Q: The target is the bacterial protein Lmo1659: MITYYFNNKADDKGRHEVHERTCRYLPENKTEIGVFSSCQDAIRQAKLQHFQKEFDGCFWCSRSCHKG

The starting nanobody is: QVQLVESGGGLVQPGGSLRLSCAASGFTAGYYWSTWVRQAPGKGPEWIATIGNSGNPYYADSTKGRFTISRDNAKNTLYLQMTSLKPEDTALYYCARLELGDDPHGDKIYRGPGTQVTVSS

This is the structural model for those sequences.
Amino acid sequence: MITYYFNNKADDKGRHEVHERTCRYLPENKTEIGVFSSCQDAIRQAKLQHFQKEFDGCFWCSRSCHKG
Amino acid sequence: QVQLVESGGGLVQPGGSLRLSCAASGFTAGYYWSTWVRQAPGKGPEWIATIGNSGNPYYADSTKGRFTISRDNAKNTLYLQMTSLKPEDTALYYCARLELGDDPHGDKIYRGPGTQVTVSS
Repeated sequence: MITYYFNNKADDKGRHEVHERTCRYLPENKTEIGVFSSCQDAIRQAKLQHFQKEFDGCFWCSRSCHKG
Repeated sequence: QVQLVESGGGLVQPGGSLRLSCAASGFTAGYYWSTWVRQAPGKGPEWIATIGNSGNPYYADSTKGRFTISRDNAKNTLYLQMTSLKPEDTALYYCARLELGDDPHGDKIYRGPGTQVTVSS
């Protein structure tokens, strides 16, 4: 299990990228989601915490959740 | 049709307790992540707690140790037990369900109208 964060800045499609704590591309301007065993569960919790936001997995650390 | 209806709100003195209920109806059999959220006048929504499909709870730091999320699957009801209430807990409290699918990007969120909690001496 590992801490997940989302980038406070949305990408060009309006999605906030989700990263593991150890991701090389972890943004400085981020919000903690919590501790999860998968990016799928991190995204689910982020959606419940932030109803108005959309999320995407980081291409590098959360590839299985990445839509692009 | 699906529906979430909250109840149990009201006026309570500081230090008091309330139990909120969220009755669910019309939902298909399956697993849902369920959450409580509150919104005070003039503020954005604030997440309180989530209970996942395995029953493991997660809590916001602001209410951790004072609020307990639980559910009764036989009654299809979600609960929030609130203790040691403070004036800053005054808000509209509502529940939400995230319907779990294969792809979290496609999961649907359902939300109730809320129940008012007012903490004042």

A: All structures and effects of sequence changes here are inferred by computation, not measured.

Q: With each chain numbered sequentially, the first candidate makes the binder substitutions p.Ser54Asp and p.Ile109Leu. Ser54 in CDR2 has no stable contact, while Ile109 in CDR3 rests on target Lys47 and Phe51. Is affinity likely to rise or fall?

A: Likely neither; predicted affinity holds, so the starting design stays. Asp54 makes no lasting contact. Leu109 keeps Phe51 but leaves Lys47, and binder Asp107 loses its backbone hydrogen bond to that lysine, apparently at little cost.

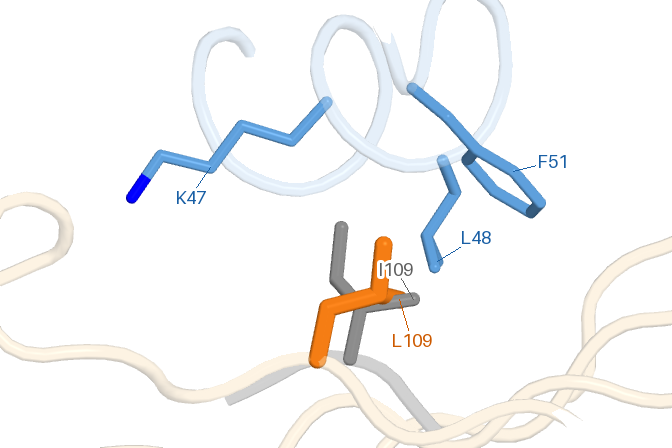
Here p.Ile109Leu appears with the old side chain gray, the new one orange, and target Lys47, Leu48 and Phe51 blue. Only one of the repeated predictions is pictured each time, with dashes for its possible hydrogen bonds; the text goes by what most predictions agree on, which may be fewer bonds.

Q: Does pairing p.Ile109Leu with p.Tyr58Leu gain or lose affinity? Tyr58 in CDR2 only grazes target Val35 and Phe36.

A: It gains predicted affinity, and both substitutions carry forward. Leu58 settles against target Phe36 and Gln45, while Leu109 behaves as before. Since the previous pair is neutral, Leu58 probably deserves the credit, perhaps fitting where a rigid ring cannot.

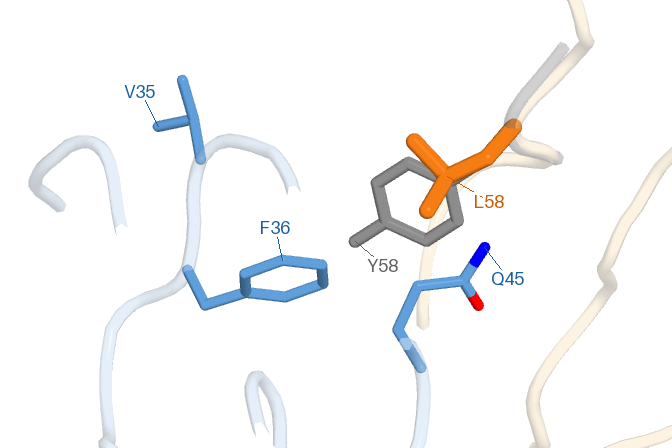
Binder p.Tyr58Leu is shown with target Val35, Phe36 and Gln45.

Q: In CDR3, Leu100 leans on target Arg44. His105 hydrogen-bonds to the backbone of target Phe55 and Cys65 and touches Asp56 and Lys67. Keep or toss p.Leu100Trp with p.His105Gly?

A: Toss; predicted binding worsens sharply, with no reliable placement of the binder. Glycine cannot make histidine's side-chain bonds, though tryptophan's bulk could also be responsible.

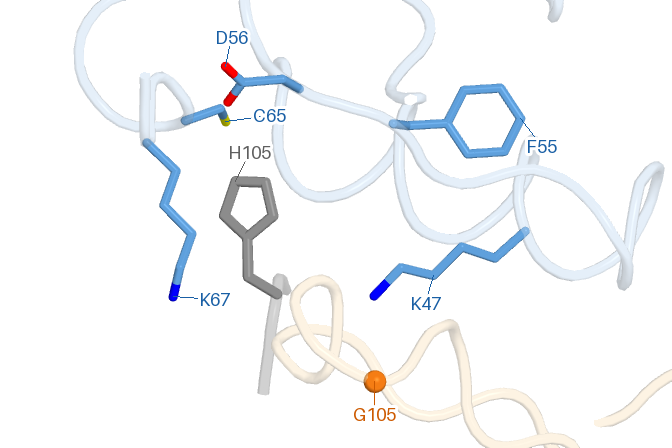
Overlaid on the earlier pose, p.His105Gly appears with target Phe55, Asp56, Cys65 and Lys67.

Q: Thr35 in CDR1 and Leu98 in CDR3 both contact target Leu48, and Leu98 also meets Arg44. With p.Thr35Glu and p.Leu98Phe, does the binder hold on differently?

A: Yes, its modelled hold is far weaker and its position uncertain. A charge beside hydrophobic Leu48, crowding by the ring, or both may explain this.

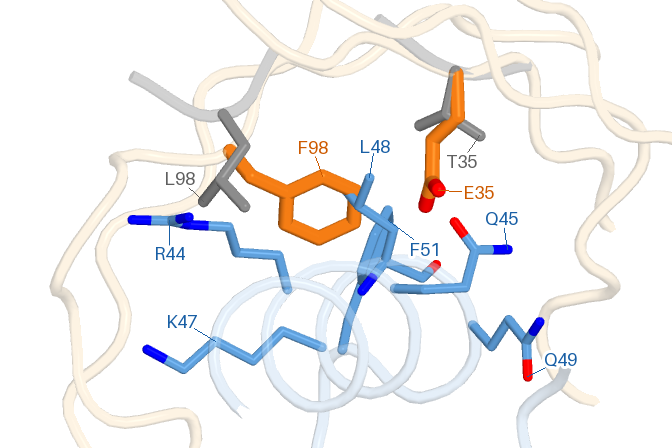
On the earlier pose, p.Thr35Glu and p.Leu98Phe appear with target Arg44, Leu48 and Phe51.

Q: Would binding suffer with p.Leu58Asp and p.Leu100Phe? The first leucine covers target Phe36 and Gln45, the second Arg44.

A: Yes, predicted binding suffers badly, and no dependable complex emerges. Aspartate is plausibly a poor partner for nonpolar Phe36, but its effect is not isolated.

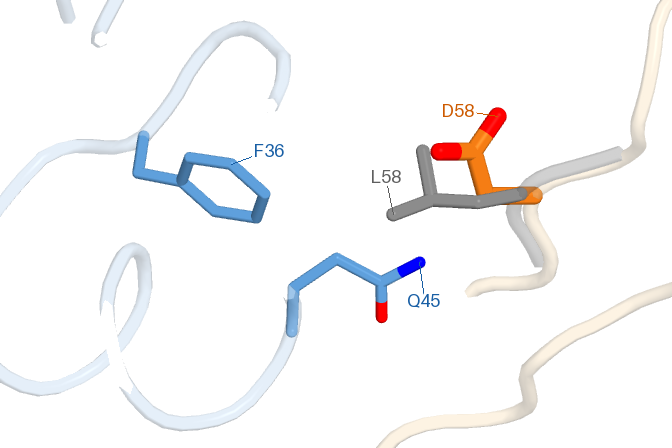
Binder p.Leu58Asp is laid onto the earlier pose beside target Phe36 and Gln45.

Q: Is p.Leu100Phe with p.Leu109Phe likely to gain or lose affinity? These leucines touch target Arg44 and Phe51, respectively.

A: It is expected to lose affinity. Both rings keep those partners, and Phe109 adds target Leu48, so the contacts do not explain the decline.

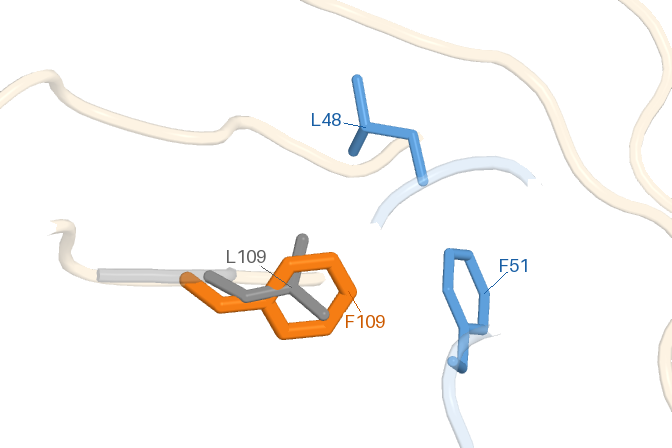
Binder p.Leu109Phe is shown with target Leu48 and Phe51.

Q: What happens to affinity with p.Leu58Ser and p.Leu98Trp? Leu58 lies against target Phe36 and Gln45, and Leu98 against Arg44 and Leu48.

A: Computed affinity falls below that of the best design so far. Ser58 merely brushes Gln45, while Trp98 adds target Lys47. Binder Trp33 picks up Phe36, but binder Tyr94 loses target Phe51. Lost hydrophobic packing may outweigh the additions.

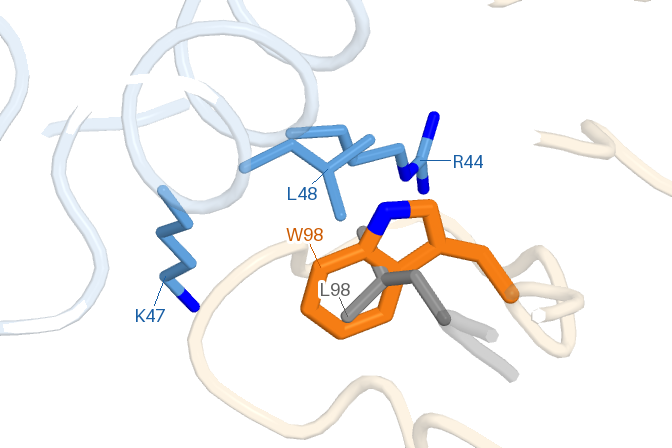
Binder p.Leu98Trp is shown with target Arg44, Lys47 and Leu48.

Q: Keep or toss p.Thr35Trp with p.Leu109Met, where the old residues meet target Leu48 and Phe51, respectively?

A: Toss; modelled binding is much worse, leaving no trustworthy arrangement to inspect. Tryptophan may overfill threonine's space, though methionine could contribute.

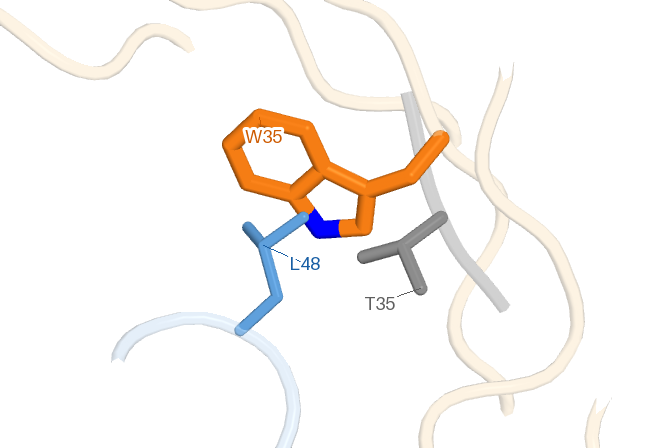
Binder p.Thr35Trp is superimposed on the earlier pose near target Leu48.

Q: Asn56 in CDR2 has no persistent contact, and Asp102 in CDR3 just skims target Arg44. Do p.Asn56Thr and p.Asp102Pro change the hold?

A: Not really; the predicted hold is about the same, and neither is adopted. Neither new residue engages the target steadily, which probably explains the tolerance.

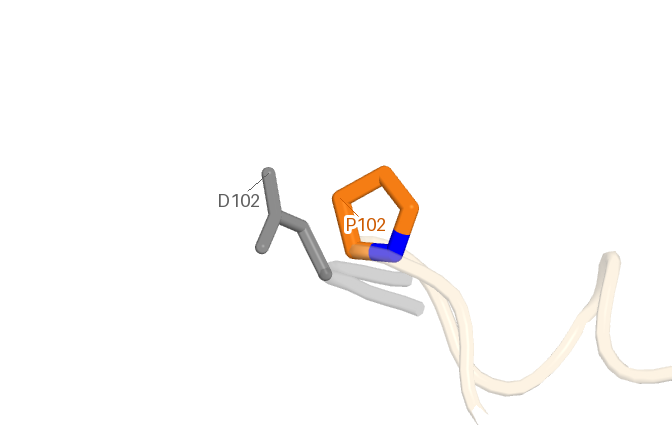
Binder p.Asp102Pro is shown with no target residue close enough to draw.

Q: Trp33 in CDR1 spans target Asp41, Arg44, Gln45 and Leu48, while binder Leu58 meets Phe36 and Gln45. Would p.Trp33Tyr with p.Leu58Phe hurt binding?

A: Yes, binding is predicted to suffer. Tyr33 hydrogen-bonds to Asp41 and keeps Arg44 and Leu48, but loses Gln45. Phe58 finds no steady partner. Although binder Asp107 gains packing against Arg44, the additions seemingly cannot replace the lost coverage.

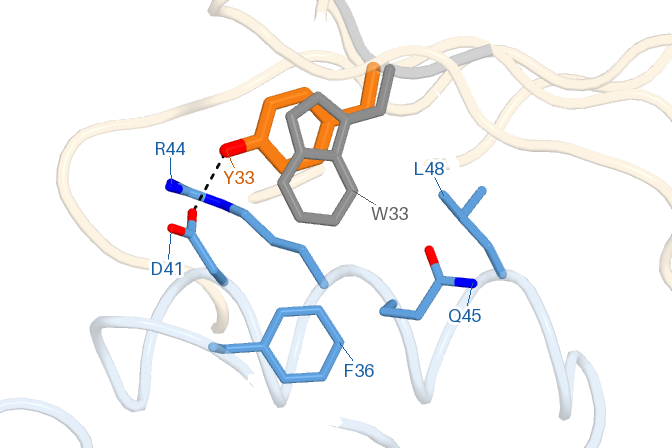
Binder p.Trp33Tyr is shown with target Phe36, Asp41, Arg44, Gln45 and Leu48.

Q: Thr50 in CDR2 hydrogen-bonds to target Gln45, and binder His105 to the target backbone at Phe55 and Cys65. Is a gain or loss likely from p.Thr50Pro with p.His105Leu?

A: A large loss of affinity is predicted, without a credible binding geometry. Neither new side chain can form those hydrogen bonds, and proline may also distort its strand.

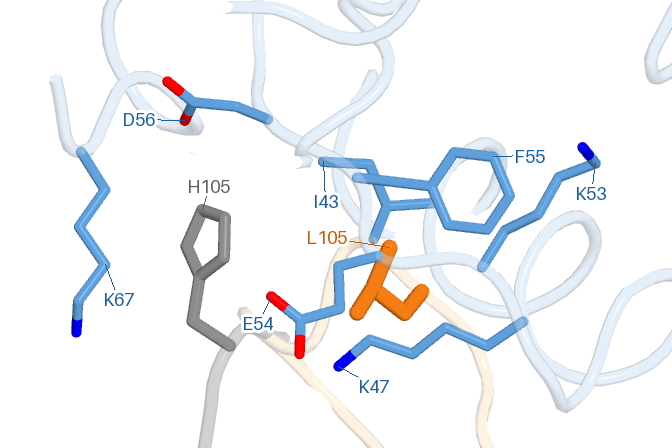
On the earlier pose, p.His105Leu appears with target Phe55, Asp56 and Lys67.

Q: Neither Ala29 in CDR1 nor Gly106 in CDR3 consistently touches the target. Do p.Ala29Ser and p.Gly106Ser gain or lose affinity?

A: They gain a great deal of predicted affinity, giving the best design so far. Neither serine makes steady contact, and binder Asp107 adds packing against target Arg44. That hardly explains so large a gain; one or both serines might favor a useful loop shape.

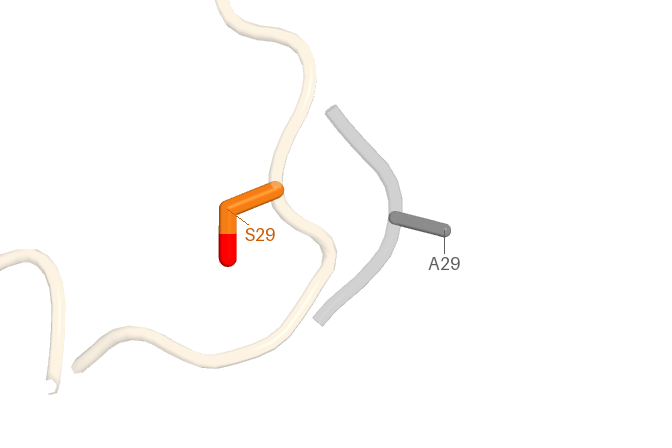
Binder p.Ala29Ser is shown with no target residue near enough to draw.

Q: Keep or toss p.Thr35Lys with p.Leu98Ile? Both old residues touch target Leu48, and Leu98 also reaches Arg44.

A: Toss; computed binding drops steeply, and the binder's placement is unresolved. Glutamate, tryptophan and lysine all exceed threonine in size, suggesting limited room at position 35, though each comes with a second substitution.

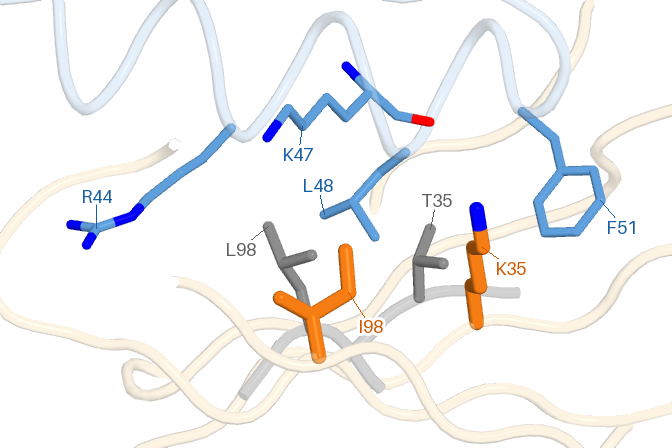
Binder p.Thr35Lys and p.Leu98Ile appear with target Arg44, Lys47, Leu48 and Phe51.

Q: Pro104 in CDR3 sits against target Gln40, Ile43 and Arg44, with a backbone hydrogen bond to Lys47. Binder His105 now bonds to target Asp56 and the Cys65 backbone, and touches Lys67. Do p.Pro104Leu and p.His105Tyr alter the hold?

A: Yes, the modelled hold weakens. Those partners remain, Leu104 adds Cys65, and binder Asp107 gains a salt bridge with Lys47. However, Arg44 loses its backbone hydrogen bond from binder Gly101 and its packing with Asp107, possibly because the loop shifts.

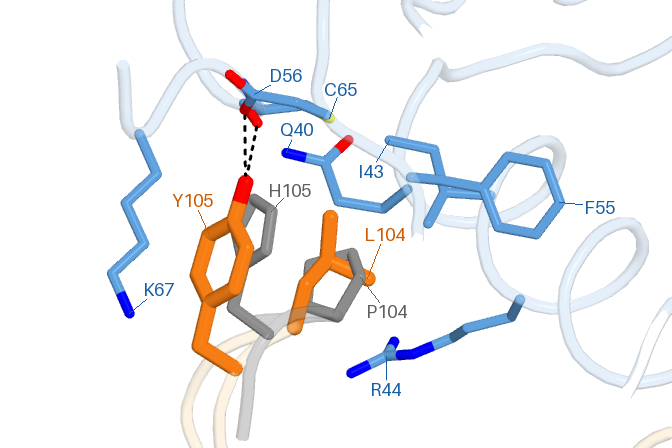
Binder p.Pro104Leu and p.His105Tyr appear with target Gln40, Ile43, Arg44, Asp56 and Cys65.

Q: Would binding suffer with p.Gly52Met and p.Asp102Pro? Gly52 in CDR2 lacks a stable contact, and Asp102 lightly brushes target Arg44.

A: No, predicted binding improves, and both carry forward. Met52 just reaches target Asp41, while Pro102 has no steady partner. Proline's earlier appearance in a neutral pair points tentatively to methionine, though such faint contact explains little.

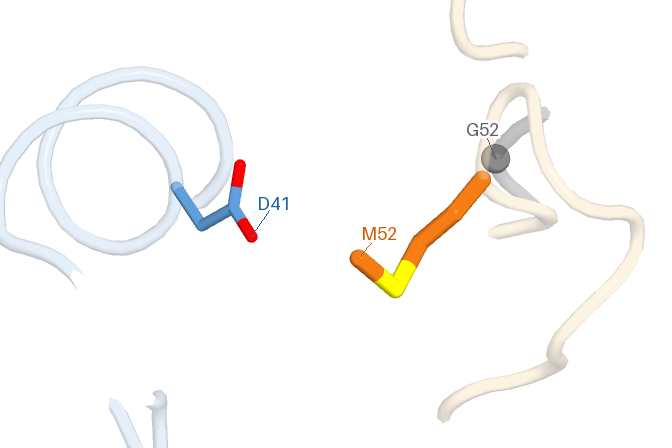
Binder p.Gly52Met is shown with target Asp41.

Q: In CDR3, Gly101 makes a backbone hydrogen bond to target Arg44, which Asp103 only grazes. Are p.Gly101Asp and p.Asp103Phe likely to raise or lower affinity?

A: They are expected to lower it. Asp101 keeps the bond, and Phe103 reaches target Cys65 and Lys67. Binder His105 switches its target backbone partner from Cys65 to Phe55, and binder Asp107 loses packing with Arg44, suggesting an unfavorable loop rearrangement.

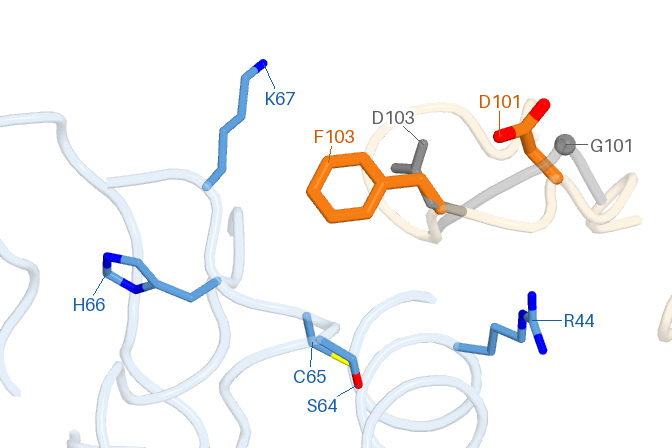
Binder p.Gly101Asp and p.Asp103Phe appear with target Arg44, Cys65 and Lys67.

Q: Does p.Met52Asn with p.His105Glu gain or lose affinity? Met52 skims target Asp41, and His105 engages target Asp56, Cys65 and Lys67.

A: It loses predicted affinity. Asn52 has no lasting contact. Glu105 forms a salt bridge with Lys67 but lacks histidine's hydrogen bonds, and Asp56 may repel it. Binder Pro104 regains target Arg44, but binder Trp33, Leu58 and Ala96 lose target Leu48, Phe36 and Phe51, respectively.

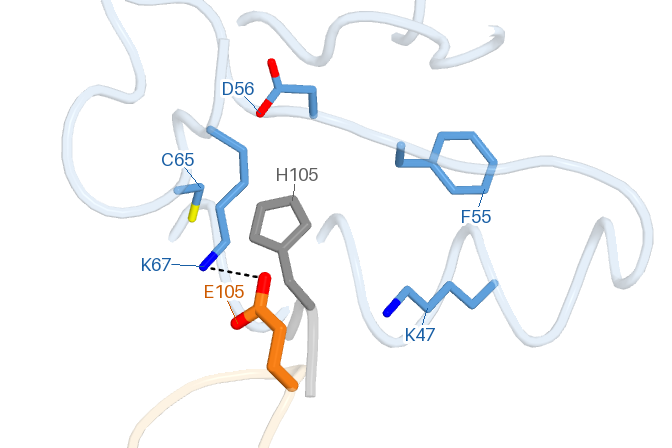
Binder p.His105Glu is shown with target Asp56, Cys65 and Lys67.

Q: Which design is best overall?

A: The one carrying p.Ala29Ser, p.Gly52Met, p.Tyr58Leu, p.Asp102Pro, p.Gly106Ser and p.Ile109Leu is predicted to bind far better than the start, with a confidently modelled interface.

Its sequence is: QVQLVESGGGLVQPGGSLRLSCAASGFTSGYYWSTWVRQAPGKGPEWIATIMNSGNPLYADSTKGRFTISRDNAKNTLYLQMTSLKPEDTALYYCARLELGPDPHSDKLYRGPGTQVTVSS

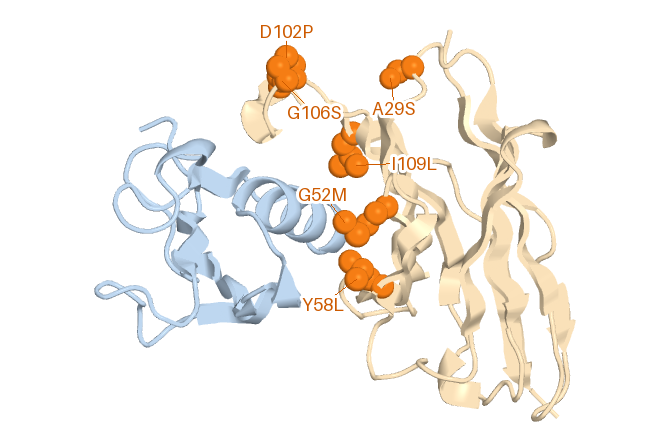
The final complex shows the target pale blue, the binder pale orange, and side chains differing from the start as orange spheres.

Q: What does this target want from a binder?

A: The predictions favor close packing along the target helix from Gln40 to Gln49. The binder supplies a broad ring at Trp33, compact Thr35, hydrogen-bonding Thr50, framework Trp47, and leucines at 58, 98 and 100. Binder Val37, Tyr94, Ala96, Leu109 and Arg111 surround target Phe51.

In CDR3, they favor Gly101 and acidic Asp107 engaging target Arg44, rigid Pro104 against the helix, and His105 bonding to target Asp56 and Cys65. The serine pair at 29 and 106, and Met52 with Pro102, are also favored despite little direct contact.

They disfavor bulk or charge at binder position 35, small polar or aromatic residues at 58, rings at 98 and 100, and replacing His105, although each warning rests on paired substitutions.